# Shaping a minibinder against a nuclear transport factor 2 family protein

The target was a nuclear transport factor 2 family protein from Actinomycetota. Its binding site combined a leucine-bearing loop with the C-terminal helices and tail, where hydrophobic and acidic side chains mingled.

Target sequence: MSTDQPETIQERNKQIVARYWEALYSHDWDEIASFFTATANYVDTGLGETLGGAHGPDEIVARLYLGLDPVQEHNHVEGRMIAEDHFVVTEHAEEWVFHTGERVVHPFTSVMELTDDGLIQRWWDYSNLPNLTDNAPQWWLEHIAAGWRE

The starting binder had 65 residues and met this site mainly through two helices.

Starting sequence: MKFPGIKDEKVEEFMTRLVDQLKKRGVDNEKILKIALRVVKIAYKVQGLPFDEEEVIKLLKEEAQ

Computed backbone of the complex, before any changes:
């Protein structure tokens, strides 16, 4: 986009979300937390709000860390991003490579709502969750179950 | 299977699929029960509901049949 034109709210929001994905796939946990409002709501819709929800940056990071820290490679497969008003939708995928040899490419759609100040207030992921859980190694499934916040 | 008091159908859906997947992997029934029980316990905790371990074990064993 031209740097000589006023940035639209949609352009600003897409840039913020693009930087968020860079932070996420770099596993920069402090930077990841900084993108969220104090009351931000994350949901993995494959698990639903009960098992798949997190509230606020600390819970969101803890959830992301639990699932992602033991993964050998976590690669972003960039896709399309659209924005309207304060909503940003990213249609993308990720590649998970486990040290035990499993490899999963997981398509998903992320729907985010940003505040006027450019913080993420809501982030819901839509995917076919069995694509990940059916192909992930047994030790990872046990790790998630054991470390799920108590 | 329905877990008493849990009003999120995604819990039932996920638990059914998890048990089926673990069976397909050849995980023994005792380990499946341990894994499933821990996940259901979390669901009750998140919903702020009392957790009756013996009742949930009964429900999980019935589903495994």
């Amino acid at each position: 986009m031209s740097t000589d034109q006023p940035e639209t709210i949609q352009e600003r929001n897409k840039q913020i979300v693009a930087r968020y994905w860079e932070a996420l796939y770099s596993h920069d946990w402090d930077e990841i937390a900084s993108f969220f409002t104090a009351t931000a709501n994350y949901v993995d819709t494959g698990l639903g709000e009960t098992l798949g929800g997190a509230h606020g940056p600390d819970e969101i990071v803890a959830r992301l860390y639990l699932g992602l820290d033991p993964v050998q490679e976590h690669n972003h497969v960039e896709g399309r991003m659209i924005a309207e008003d304060h909503f940003v939708v990213t249609e993308h995928a990720e590649e998970w490579v486990f040290h035990t040899g499993e490899r999963v490419v997981h398509p998903f759609t992320s729907v985010m709502e940003l505040t006027d100040d450019g913080l993420i207030q809501r982030w819901w992921d839509y995917s076919n969750l069995p694509n990940l859980t059916d192909n992930a190694p047994q030790w990872w499934l046990e790790h998630i179950a054991a470390g799920w916040r108590e | 299977m329905k877990f008493p008091g849990i009003k999120d159908e995604k819990v039932e859906e996920f638990m059914t699929r998890l048990v089926d997947q673990l069976k397909k992997r050849g995980v023994d029934n005792e380990k499946i029960l341990k894994i499933a029980l821990r996940v259901v316990k979390i669901a009750y905790k998140v919903q702020g509901l009392p957790f009756d371990e013996e009742e949930v074990i009964k429900l999980l064993k019935e589903e495994a049949q």

All structures and binding effects described here were predicted by computation, and none was measured. Each step changed the best design so far, called the template, and was judged against it.

## Step 1: K10R and V39M

K became R at position 10, and V became M at 39. In helix 1, K10 had rested against target L47 and G48; in helix 2, V39 had touched target L51, A145 and W148. Carrying both changes, the binder was predicted to attach far less firmly, and the template stayed. No reliable complex emerged, leaving the cause unclear.

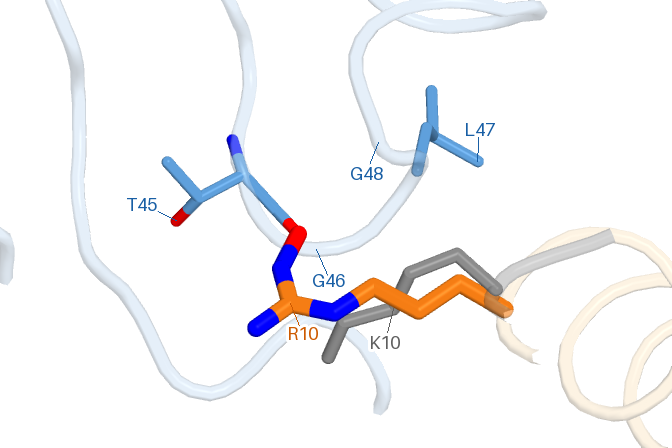
K10R near target T45, G46, L47 and G48, with the old side chain gray, the new one orange and target residues blue. In every panel, a dashed line is a polar contact in that particular model; the text follows the consensus of the predictions, so the two can differ.

## Step 2: F14A, Q21D and L22V

The changes were F to A at position 14, Q to D at 21 and L to V at 22. F14 had touched target L47 and L129, Q21 had hydrogen-bonded to target D134's backbone, and L22 had grazed target Q138 and L141. Together they sharply lowered predicted affinity. The binder could not be placed reliably; lost aromatic packing and repulsion from target D134 were both plausible causes.

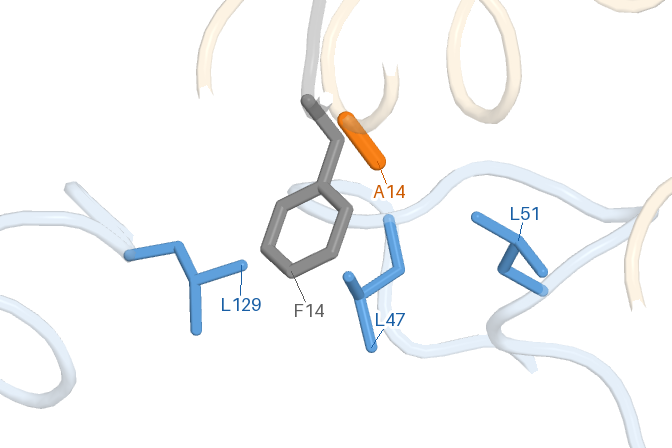
F14A, overlaid on the template's pose, near target L47, L51 and L129.

## Step 3: Q47E

Q became E at binder position 47, where the helix 2 glutamine had touched and hydrogen-bonded to target T50. With this change, the binder was expected to bind far more avidly, and it became the template. E47 kept both interactions, while binder D8 gained a hydrogen bond to target E49's backbone and binder A43 met target L51. A carboxylate may have accepted threonine's hydrogen bond better than an amide did.

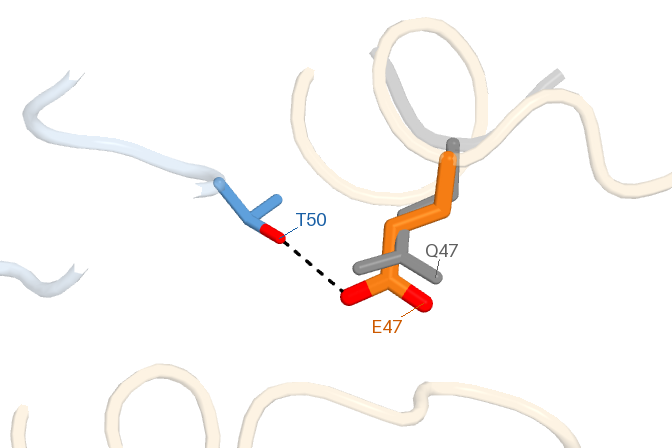
Q47E beside target T50.

## Step 4: Q21S and V46K

Q became S at position 21, and V became K at 46. The old residues had leaned on target D134 and T50, respectively. Once both changes were in, computed affinity was higher, and both were carried forward. S21 hydrogen-bonded to target D134, and K46 still touched target T50. A short hydroxyl donor suits aspartate, and lysine may have complemented the acidic site, but neither effect was isolated.

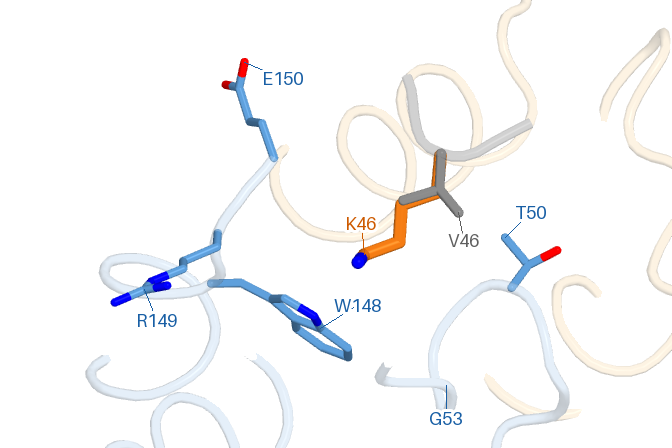
V46K near target T50, W148, R149 and E150.

## Step 5: L22V, R25W and V27L

L became V at position 22, R became W at 25, and V became L at 27. L22 had brushed target L141, R25 had hydrogen-bonded to the target backbone at T133, D134 and A136, and loop residue V27 had touched target Q138. What followed for predicted binding was severe impairment, with no dependable bound arrangement. One possible cause was that tryptophan cannot reproduce arginine's spread of hydrogen bonds.

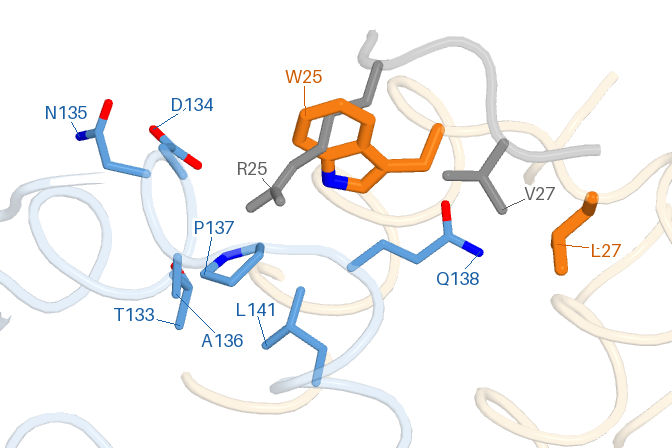
R25W and V27L, overlaid on the template's pose, near target T133 through Q138 and L141.

## Step 6: S21T and E47V

S became T at position 21, and E became V at 47, replacing the hydrogen-bond partners of target D134 and T50. What this did to modelled binding was weaken it greatly. T21 only skimmed target T133 and D134, and V47 hardly reached target T50. Losing both hydrogen bonds probably outweighed those gained elsewhere.

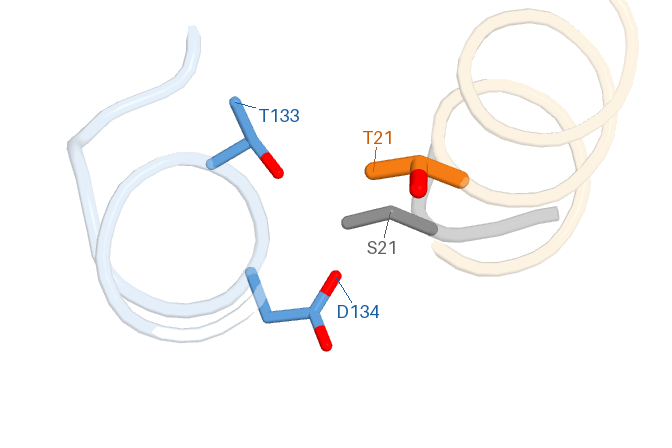
S21T beside target T133 and D134.

## Step 7: R38S and K45D

In helix 2, R became S at position 38, and K became D at 45. R38 had bonded to the backbone of target A145 and W148 and formed a salt bridge with target E150, which K45 also touched. Carrying these changes, the binder was predicted to hold far less firmly. S38 touched target A145 and hydrogen-bonded to target R149, but D45 found no lasting partner. Making this face more negative probably suited the target's terminal glutamate poorly.

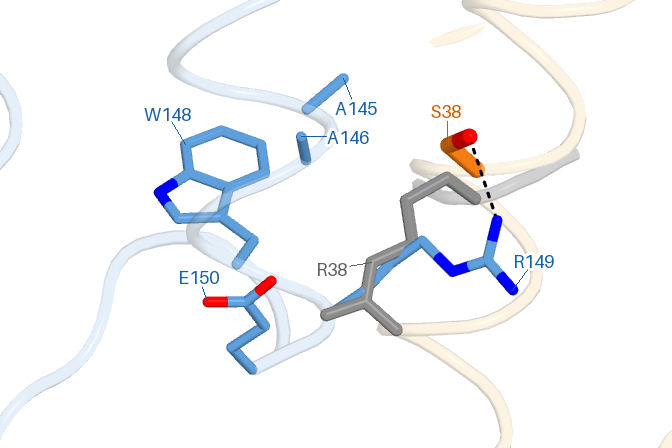
R38S near target A145, A146, W148, R149 and E150.

## Step 8: F14I, I42K and A43H

F became I at position 14, I became K at 42, and A became H at 43. F14 had contacted target L47 and L129; I42 and A43 had shared target L51, with I42 also reaching target W148 and E150. The combination lowered computed affinity steeply and gave no trustworthy complex. Altered shape and added polarity may have disrupted this largely hydrophobic patch.

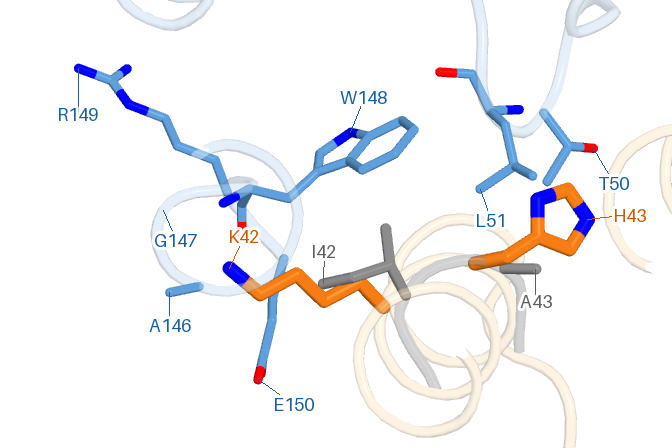
I42K and A43H, overlaid on the template's pose, near target T50, L51, W148 and E150.

## Step 9: I42V

The only change was I to V at position 42, which lay against target L51, W148 and E150. With valine, the binder was expected to bind much as before, so the template stayed. V42 kept the same partners, suggesting that isoleucine's extra carbon was dispensable.

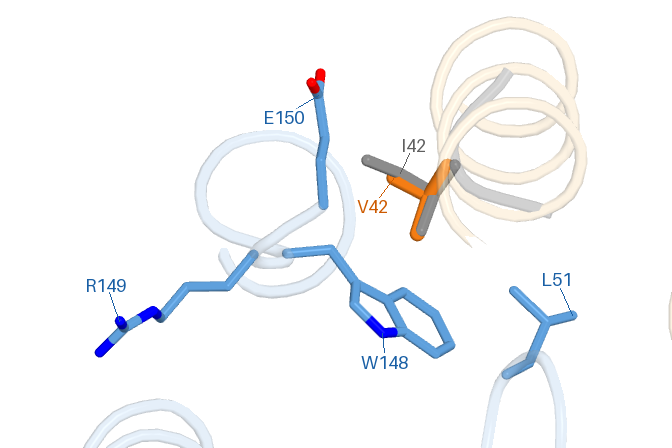
I42V near target L51, W148, R149 and E150.

## Step 10: R17F

R became F at position 17, where the helix 1 arginine had rested on target P130. Once phenylalanine was in, predicted affinity was far lower. F17 touched target P130, T133 and D134, while binder I42 lost target L51. The contacts did not clearly explain so large a drop, though a rigid ring may have fitted awkwardly.

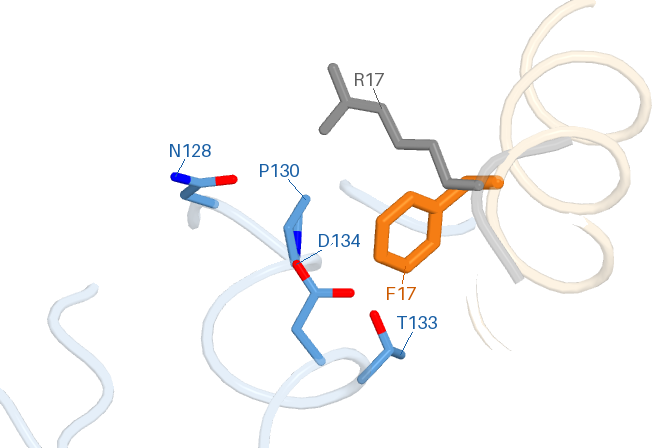
R17F near target N128, P130, T133 and D134.

## Step 11: F14I and L18N

F became I at position 14, and L became N at 18. F14 had lain against target L47 and L129, whereas L18 had no persistent target contact. The predicted consequence was greatly impaired binding, without a credible placement. Isoleucine may have filled the ring's space poorly, or asparagine, a weak helix former, may have unsettled helix 1.

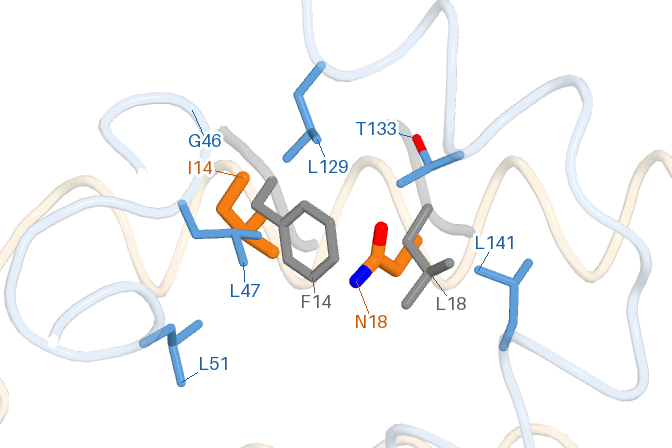
F14I and L18N near target L47, L51, L129, T133 and L141.

## Step 12: R25Y, R38W and E47H

R became Y at position 25, R became W at 38, and E became H at 47. Both arginines had bonded to the target backbone, R38 had also paired with target E150, and E47 had bonded to target T50. These changes weakened modelled binding drastically. No convincing complex remained to inspect, but disturbing several polar anchors at once was a likely cause.

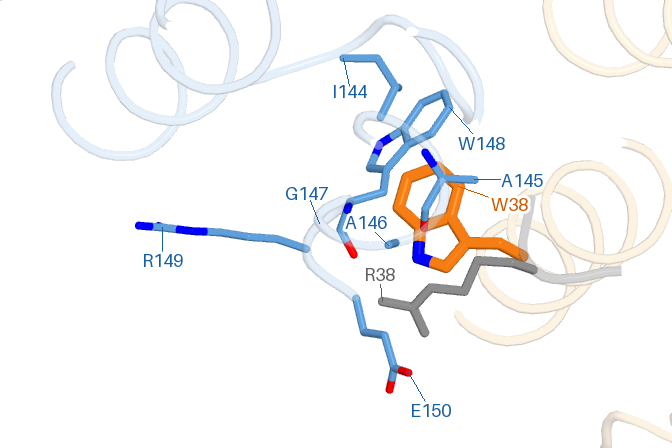
R38W, overlaid on the template's pose, near target I144 through E150.

## Step 13: R25K

R became K at position 25, where arginine had hydrogen-bonded to the backbone of target T133, D134 and A136. Carrying lysine, the binder was predicted to attach about as firmly, and the template stayed. K25 kept the bonds to target D134 and A136 and lay along target Q138 and L141. Another long, positive donor apparently served those carbonyls adequately.

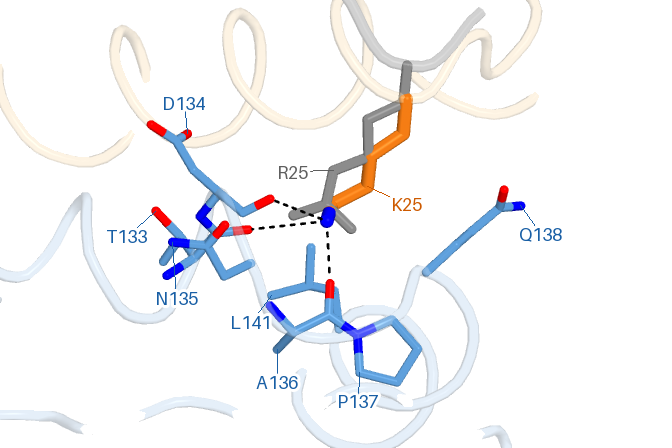
R25K near target T133, D134, A136, Q138 and L141.

## Step 14: L18Y and R25S

L became Y at position 18, and R became S at 25. L18 had lacked a stable target partner, while R25 had held the target backbone around D134. The pair cut predicted affinity sharply and left the binder's placement uncertain. Serine was probably too short to replace arginine, although crowding by tyrosine could also have contributed.

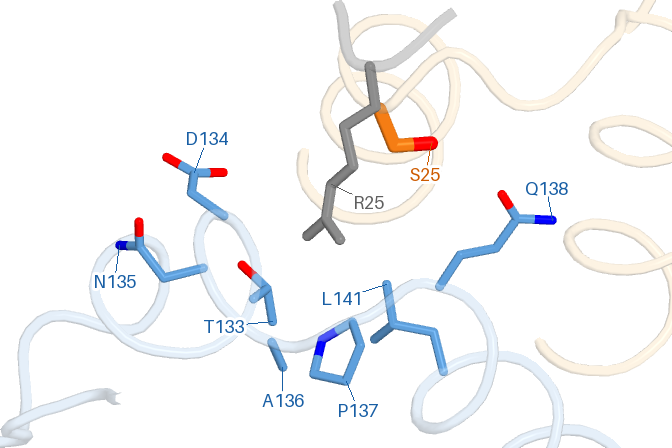
R25S, overlaid on the template's pose, near target T133, D134 and A136.

## Step 15: R17I, R25K and I42V

R became I at position 17, R became K at 25, and I became V at 42. R17 had touched target P130, R25 the target backbone at T133, D134 and A136, and I42 target L51, W148 and E150. With all three, the binder was expected to bind more avidly, and it became the template.

I17 covered target P130 and T133, K25 kept the backbone bonds, and V42 kept its partners. Binder S21 gained a hydrogen bond to target T133, and binder F14 reached target W148. Since the other changes had each been about neutral alone, I17 was the likeliest contributor, perhaps fitting more compactly than phenylalanine had. A joint effect remained possible.

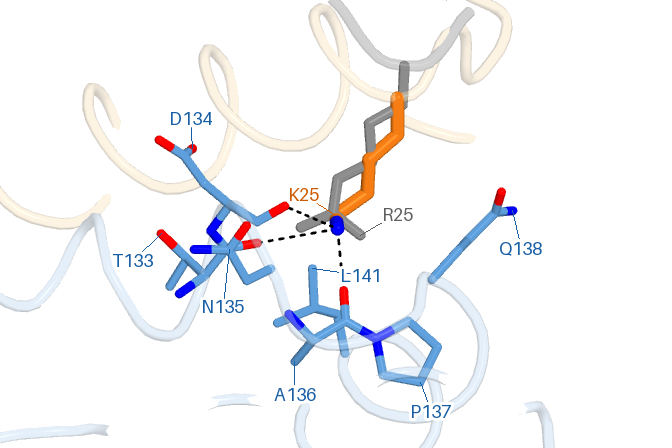
R25K beside target T133 through Q138 and L141.

## Step 16: S21R

S became R at position 21, where serine had hydrogen-bonded to target T133 and D134. Once arginine was in, computed affinity was lower. R21 formed a salt bridge with target D134 and touched target P130, but I17 lost that proline and F14 lost target L51 and W148. The larger residue seemingly gained its charge pair at the expense of neighbouring packing.

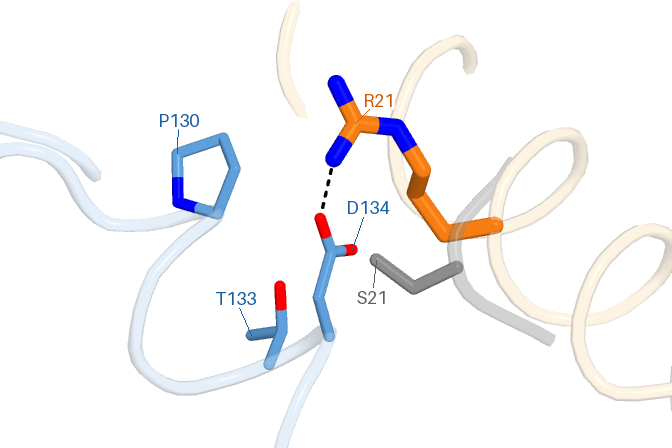
S21R near target P130, T133 and D134.

## Step 17: I35N and R38I

I became N at position 35, and R became I at 38. I35 had touched target E142, while R38 had bonded to the backbone of target A145, A146 and W148 and paired with target E150. What followed for predicted binding was impairment. N35 hydrogen-bonded to target E142, but I38 retained only contact with target A145. The new bond probably could not repay the loss of arginine's network.

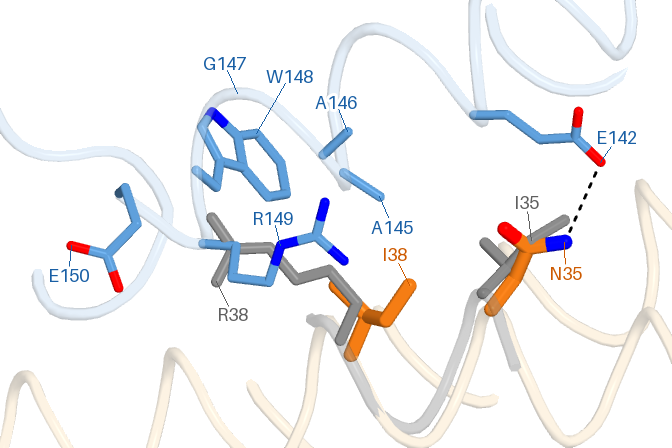
R38I and I35N near target E142, A145, A146, W148 and E150.

## Step 18: I17K, S21R and R38K

I became K at position 17, S became R at 21, and R became K at 38. I17 had covered target P130 and T133, S21 had bonded to target T133 and D134, and R38 had held the target's C-terminal backbone and E150. The effect on modelled binding was to weaken it greatly. R21 bonded to target T133 and D134, but K17 had no consistent partner and K38 reached only target A146. Losses at 17 and 38 plausibly compounded the cost of R21.

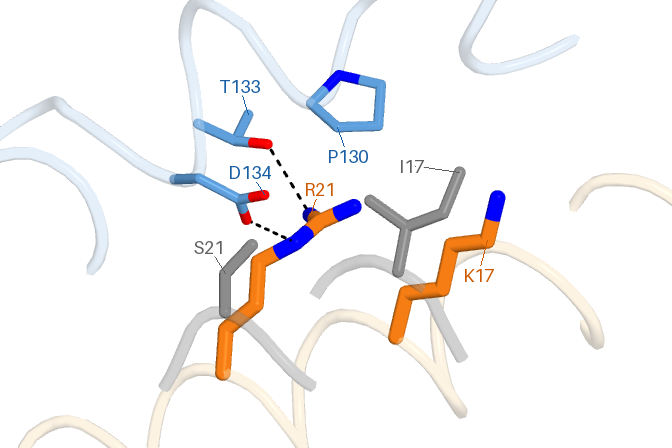
S21R and I17K near target P130, T133 and D134.

## The resulting design

The best design came from step 15 and carried R17I, Q21S, R25K, I42V, V46K and Q47E. It was predicted to bind far better than the start, with a confidently modelled interface.

Final sequence: MKFPGIKDEKVEEFMTILVDSLKKKGVDNEKILKIALRVVKVAYKKEGLPFDEEEVIKLLKEEAQ

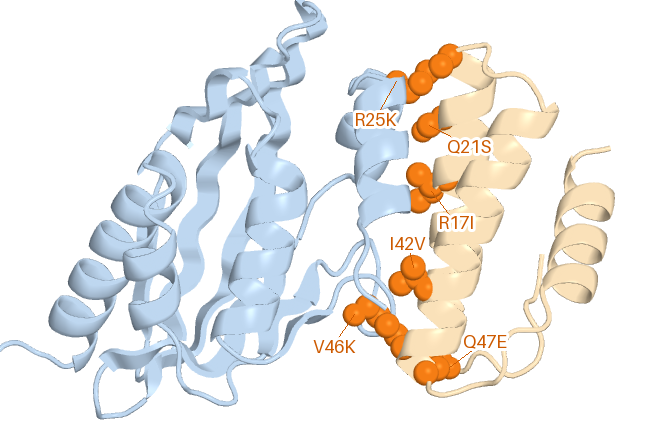
The final complex, with the target pale blue, the binder pale orange and side chains that differ from the start as orange spheres.

## What this target wants

The predictions favored a hydrophobic centre, with binder F14 against target L47, L51, L129 and W148, supported by V11, V39, A43 and either valine or isoleucine at 42. Every variant lacking F14 fared far worse, though each also carried other changes.

Along helix 1, they favored compact, nonpolar isoleucine at 17 over target P130, a small serine at 21 bonding to target T133 and D134, and lysine or arginine at 25 reaching the target backbone. Along helix 2, they favored arginine at 38 and nearby lysines facing the target's tail and E150. Glutamate at binder position 47, bonding to target T50, gave the clearest gain from a single change.

The predictions argued directly against phenylalanine at 17 and arginine at 21. Combined changes also cautioned against charge in the hydrophobic centre, acidic residues facing target D134 or E150, and replacing the long positive donors at 25 and 38 with short or aromatic side chains. They generally favored new contacts that left the existing packing and polar anchors intact.